User: A methionine set in a helix marks the site I am looking at on an N-acetyltransferase from Lactobacillaceae. My starting design against it is a 94-residue minibinder.

Target: MSSFEGYHPLLTPIFRFDWLTQFKLKNVAELTKQDLAETADWVNATMQQTMGQTALTWGIERRQTHKLIGWGGFTHLDLNTRTSQLAIQGRRLTAAEQQEIIDRLVHFGQDELQLKTMTLNQSAHVEPAVLAAAGFTTQNNDWIWQQH

Starting binder: MSEELFRRLFDEVYERYNLPGYVERLIEERREDYEGYSEAELEAVRLHLAYQMFFDIFTAYSTRGYEAGLRAARRYPPHVQRALEALLEEARRA

Predicted complex (target, then binder):
Amino acid sequence: MSSFEGYHPLLTPIFRFDWLTQFKLKNVAELTKQDLAETADWVNATMQQTMGQTALTWGIERRQTHKLIGWGGFTHLDLNTRTSQLAIQGRRLTAAEQQEIIDRLVHFGQDELQLKTMTLNQSAHVEPAVLAAAGFTTQNNDWIWQQH
Amino acid sequence: MSEELFRRLFDEVYERYNLPGYVERLIEERREDYEGYSEAELEAVRLHLAYQMFFDIFTAYSTRGYEAGLRAARRYPPHVQRALEALLEEARRA
């Protein structure tokens, strides 16, 4: 788990996931809708969480256009219990695009982080069919993926 | 090596090799991107660019060692690369 240098970039057919420090600050600020100083502080915080192994946050860009369209990853990451929440924030994602992002994160969490459980709150704005196809089931107010 | 110690070494190298000058050069080369920015906004950009440099080297070095740090440093111009190599050498000896 200490080889975070190899955790970027992550690739899908349409998207590239990379640390938020790799994107122009103004483009990240368009996503946060905060001023540049607040955005820089937030980017630094995501990297500190990554180095502290409590979260992994990537910016998400379209490979064809290099447009930064959102961010996502793992929050409340606990490598001792092998659990984490997933988070995704993105503009105008189709269900197919959501599927690419979710599948990539599930694959990463399963294979690279060896997670037993991944959760996603129902307020996360991901199509239920996408989550179901990725192996999540509902429990209370959460979608839950569990290791087979 | 702790992030805190590595950051201290990075800050020393950053000043010794005038990496603020390199950051200003990057901003100048991308002048169109920063048209109309206030001084506070430009300072945010400077910090972001400096932290990108720090994080690139620290993550490579801390997870895969000295040679990985050297490979990460090669993405930078020769003057900056020399500074980052000095940082990595100091870090390896600490």

How do the two fit together?

Expert: Every structure and binding outcome here comes from computation, not measurement. The binder's third helix supplies most of the starting interface, running from the target's L36, past T21, to that methionine, M51, and on to the target's N-terminal residues.

User: Does E41M undermine what the starting binder already does well?

Expert: Yes, predicted binding is far weaker. The binder's E41, on the third helix, rests against the target's L36. Methionine might seem a natural partner for leucine, yet the variant has no reliable placement on the target. Glutamate's charge or polarity may matter, though that contact does not explain why. E41 stays.

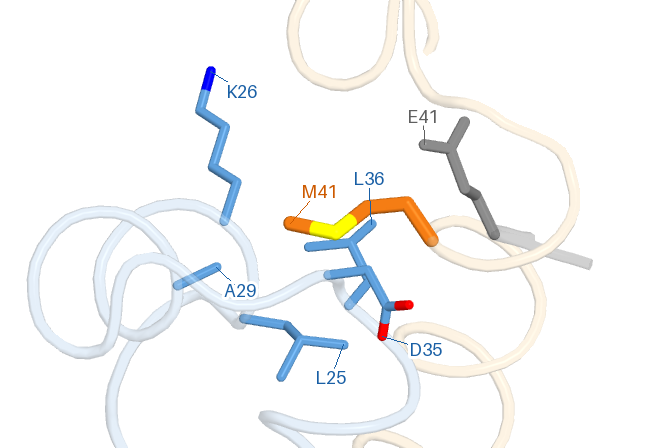
E41M is overlaid on the earlier design's pose, with the old side chain gray, the new one orange and the target's L25, K26, A29, D35 and L36 blue. The close-ups each come from a single predicted structure, whose polar contacts are dashed; only those that persist from model to model count as bonds in the text.

User: What would you expect from A44M?

Expert: Expect much weaker binding. The binder's A44, one turn along the helix, nestles against the target's L36 and A37. With methionine there, the complex cannot be modelled with confidence. Alanine probably allows a close approach that a long side chain obstructs, and the change is dropped.

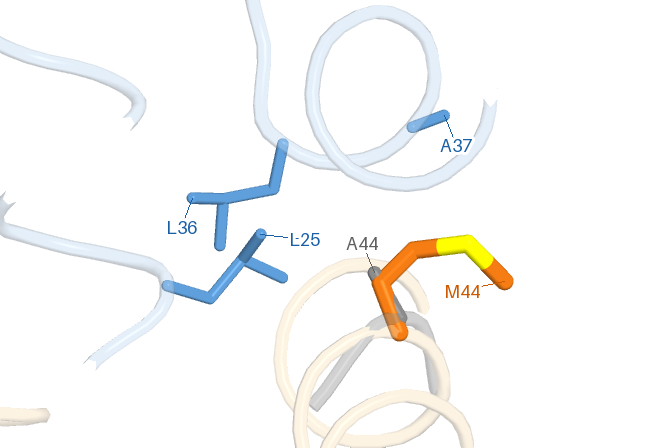
A44M is shown beside the target's L25, L36 and A37.

User: Is the H48L variant going to bind the target worse?

Expert: Yes, it is predicted to be far worse. The binder's H48, also on the third helix, lies against the target's T21, L25 and V43 and hydrogen-bonds to the backbone of F23. The leucine variant finds no convincing bound arrangement. Leucine has neither a flat ring nor a hydrogen-bonding side chain, which suggests that this spot needs more than hydrophobic bulk. H48 is retained.

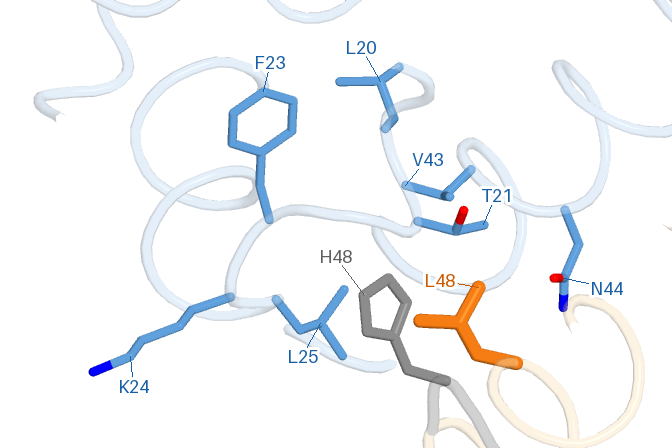
H48L is shown among target residues including T21, F23, L25 and V43.

User: How would binding shift if the binder took on Q52R?

Expert: It is predicted to strengthen. In the middle of the third helix, the binder's Q52 touches the target's T21 and hydrogen-bonds to its backbone. Arginine keeps both interactions, adds a hydrogen bond to the backbone of the target's F23 and leans on Q22. Its long reach and several hydrogen-bond donors plausibly suit the backbone carbonyls where this target helix gives way to a loop. Q52R is carried forward.

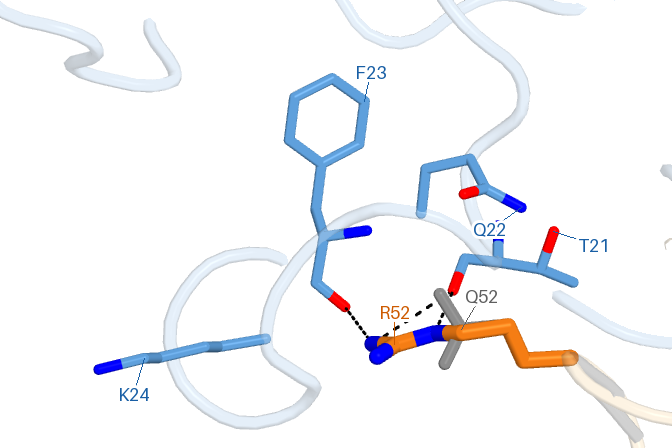
Q52R is shown with the target's T21, Q22, F23 and K24.

User: Can adding Y51N out-bind the best design so far?

Expert: Yes, and by a large predicted margin. The binder's Y51, next to the new arginine, presses on the target's N44, whereas asparagine only grazes it. Meanwhile, the binder's first helix gains hydrogen bonds, from E3 to the target's Q48 and from R7 to the target's N44. The benefit may therefore be indirect, with removal of the bulky ring letting other polar side chains reach the target. Y51N joins Q52R.

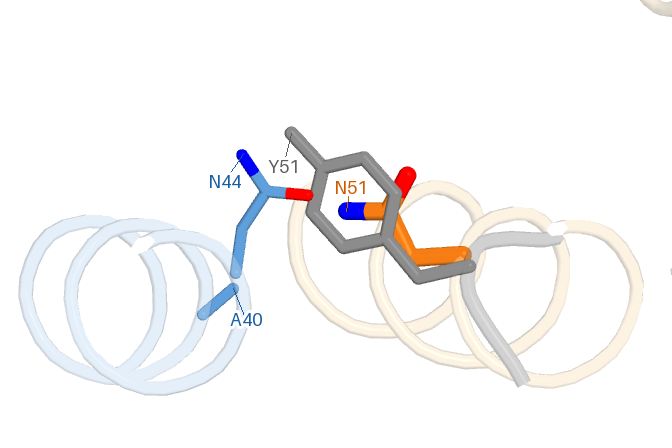
Y51N is shown near the target's A40 and N44.

User: With those changes in place, is E41M favourable or unfavourable?

Expert: Strongly unfavourable, according to the prediction. The binder's E41 still sits against the target's L36, and methionine again leaves the binder without a dependable docking position. The gains farther along the helix do not rescue this change, so the design remains Y51N/Q52R.

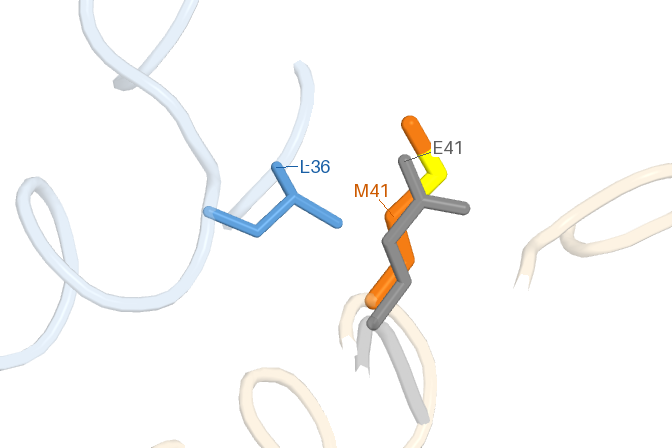
E41M is overlaid on the earlier design's pose beside the target's L36.

User: Does R7F undermine the best design so far?

Expert: Yes, modelled binding weakens. The binder's R7 reaches from the first helix to hydrogen-bond with the target's N44. Phenylalanine cannot make that bond and finds no lasting contact of its own, while the binder's T59 also loses touch with the target's F4. The polar link to N44 appears useful, and R7 stays.

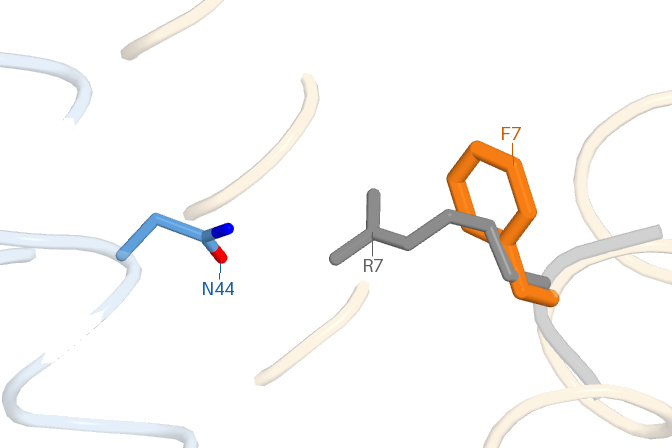
R7F is shown with the target's N44.

User: What should I expect if E41D is applied?

Expert: Expect roughly unchanged binding. Aspartate at binder position 41 rests on the target's L36 just as glutamate does. Since the shorter acid is tolerated and methionine is not, negative charge or polarity seems more important than length, although no charged partner is evident. With nothing gained, E41 is kept.

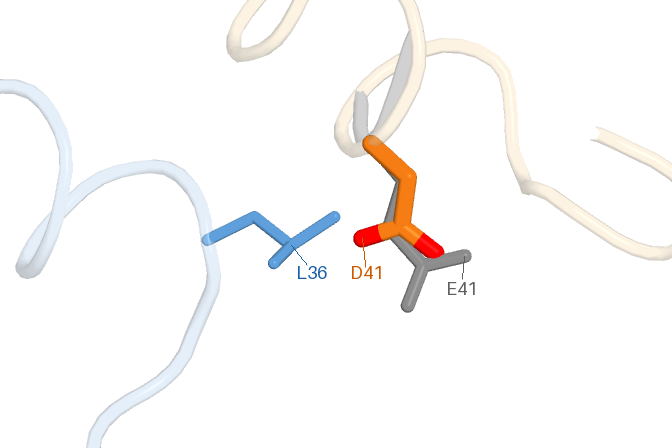
E41D is shown against the target's L36.

User: Is the F55W variant going to bind worse?

Expert: No, it is predicted to bind better. In the best design so far, the binder's F55, on the third helix, contacts the target's M47. Tryptophan spreads across the target's T21, N44, M47, Q48 and M51 and hydrogen-bonds to N44. The binder's T63 also picks up the target's M51. The indole probably suits this mixed patch by offering a broad face to the methionines and an NH to the asparagine. This step makes Y51N/Q52R/F55W the best design so far.

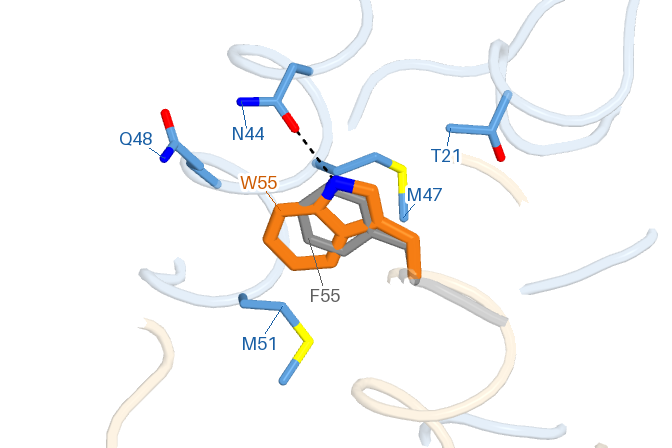
F55W is shown with the target's T21, N44, M47, Q48 and M51.

User: How would binding shift with T63R?

Expert: The prediction shows no real shift. Late in the third helix, the binder's T63 touches the target's M1, F4 and M51. Arginine keeps F4 and M51 and trades M1 for Q53, without forming a salt bridge. That looks like an even exchange, and T63 remains.

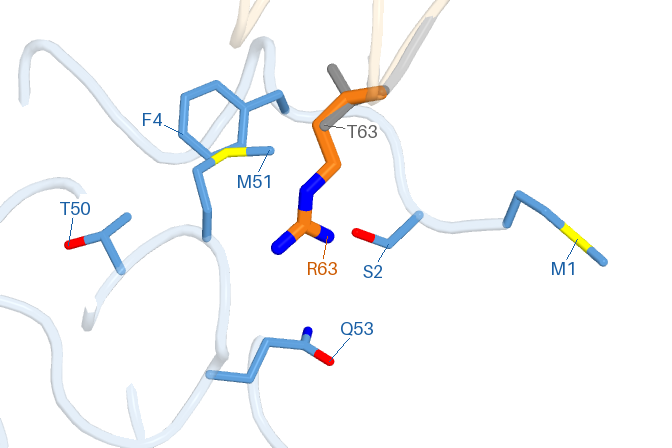
T63R is shown among target residues including M1, F4, M51 and Q53.

User: Can the W55L variant out-bind the best design so far?

Expert: No, its computed binding falls far short. Leucine at binder position 55 still meets the target's M47 and M51 and adds W19, but gives up tryptophan's contacts with T21, N44 and Q48, hydrogen bond included. The binder's E3 and R7 also lose their bonds to the target's Q48 and N44.

New contacts appear, from the binder's E3 to the target's M51 and from its T63 to the target's S3, along with a hydrogen bond from its N51 to the target's N44, but they do not compensate. The large ring seems to support the surrounding polar network as well as covering the methionines. W55 stays.

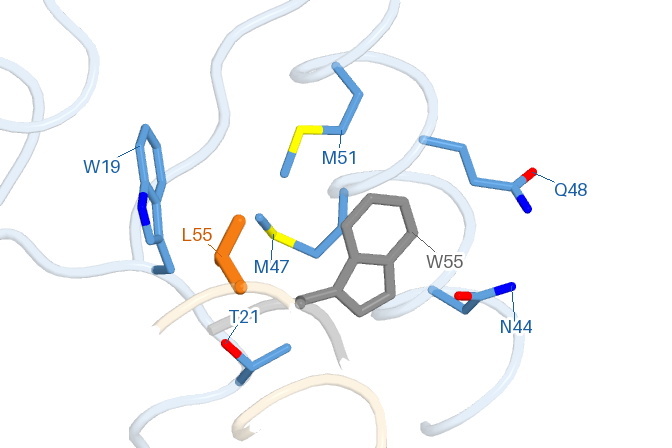
W55L is shown with the target's W19, T21, N44, M47, Q48 and M51.

User: Would you call T59Y favourable or unfavourable?

Expert: Neither; it looks neutral in the prediction. The binder's T59, a turn beyond the tryptophan, lies against the target's F4 and M51. Tyrosine keeps these and also reaches the target's H8 and W19, while the binder's T63 loses the target's M1. The gains and loss may offset each other, and touching more of the target need not help. The change is not kept.

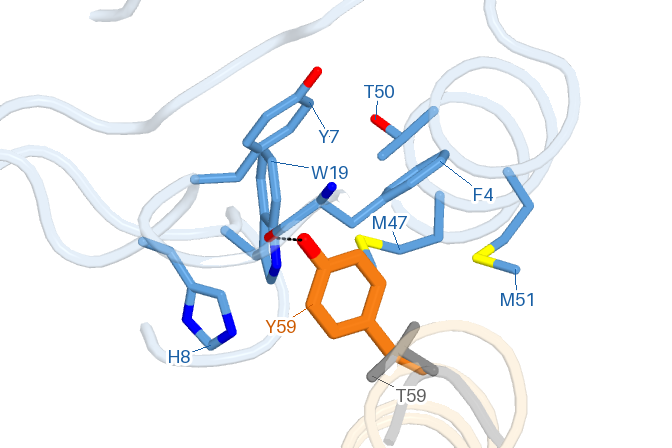
T59Y is shown among target residues including F4, H8, W19 and M51.

User: Does R64G undermine what the design does well?

Expert: No, it keeps pace in predicted binding. Near the end of the third helix, the binder's R64 lies along the target's E5 and forms a salt bridge with it. Glycine has no consistent contact, and the binder's T63 also loses the target's M1 and M51. These interactions apparently contribute little, perhaps because water competes for a salt bridge at the rim. The step brings no gain, so R64 remains.

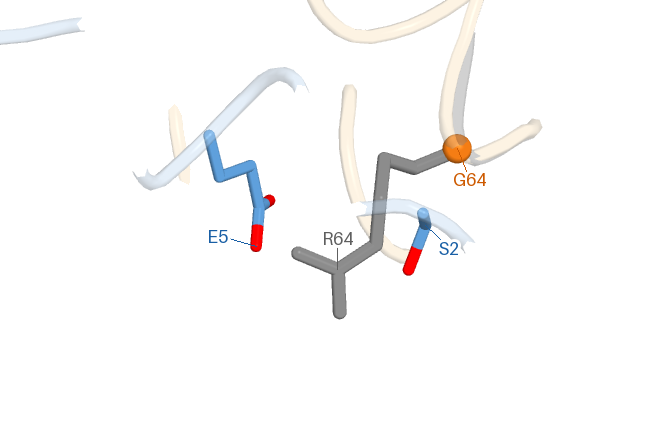
R64G is shown near the target's S2 and E5.

User: What would you expect from Y37A?

Expert: Expect about the same binding. The binder's Y37, in the loop before the third helix, leans on the target's L36. Alanine loses that contact, while the binder's D33 gains a salt bridge with the target's K26. Either the ring matters little or the new bridge makes up for it. Y37 is left in place.

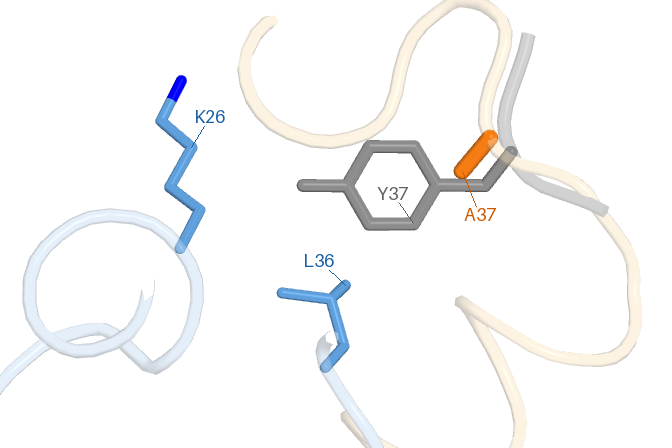
Y37A is shown with the target's K26 and L36.

User: Is A68H going to make binding worse?

Expert: No, the two designs are predicted to bind about equally. The binder's A68, on the fourth helix, only brushes the target's E5, and histidine makes no persistent contact. The position seems too peripheral for this change to matter, so A68 stays.

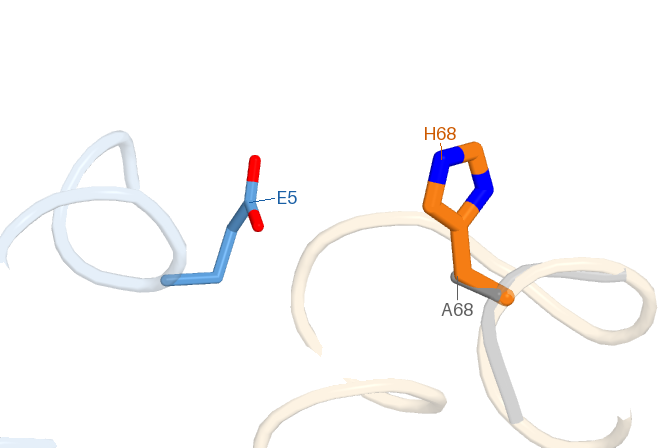
A68H is shown near the target's E5.

User: Which design comes out best overall?

Expert: Y51N/Q52R/F55W, which has a confidently modelled interface and far better predicted binding than the start.

Final binder: MSEELFRRLFDEVYERYNLPGYVERLIEERREDYEGYSEAELEAVRLHLANRMFWDIFTAYSTRGYEAGLRAARRYPPHVQRALEALLEEARRA

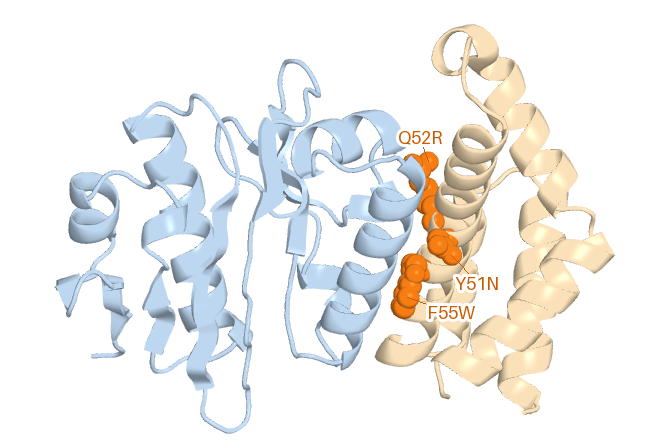
The whole final complex is shown with the target pale blue, the binder pale orange and the side chains from Y51N/Q52R/F55W as orange spheres.

User: So what does this target want from a binder?

Expert: The predictions favor an interface carried by the binder's third helix. They favor an acidic residue at binder position 41 and a small alanine at 44, both beside the target's L36. Histidine at 48 and arginine at 52 supply hydrogen bonds to the target's backbone around T21 and F23, and tryptophan at 55 covers the target's M47 and M51 while bonding to N44. A compact asparagine at binder position 51 is preferred over tyrosine, probably because it lets the binder's E3 and R7 reach the target's Q48 and N44.

The changes tried at binder positions 37, 59, 63, 64 and 68 make little predicted difference. What the predictions advise against in the binder is methionine at 41 or 44, a hydrophobic replacement that removes the hydrogen bond of R7 or H48, and shrinking W55 to leucine.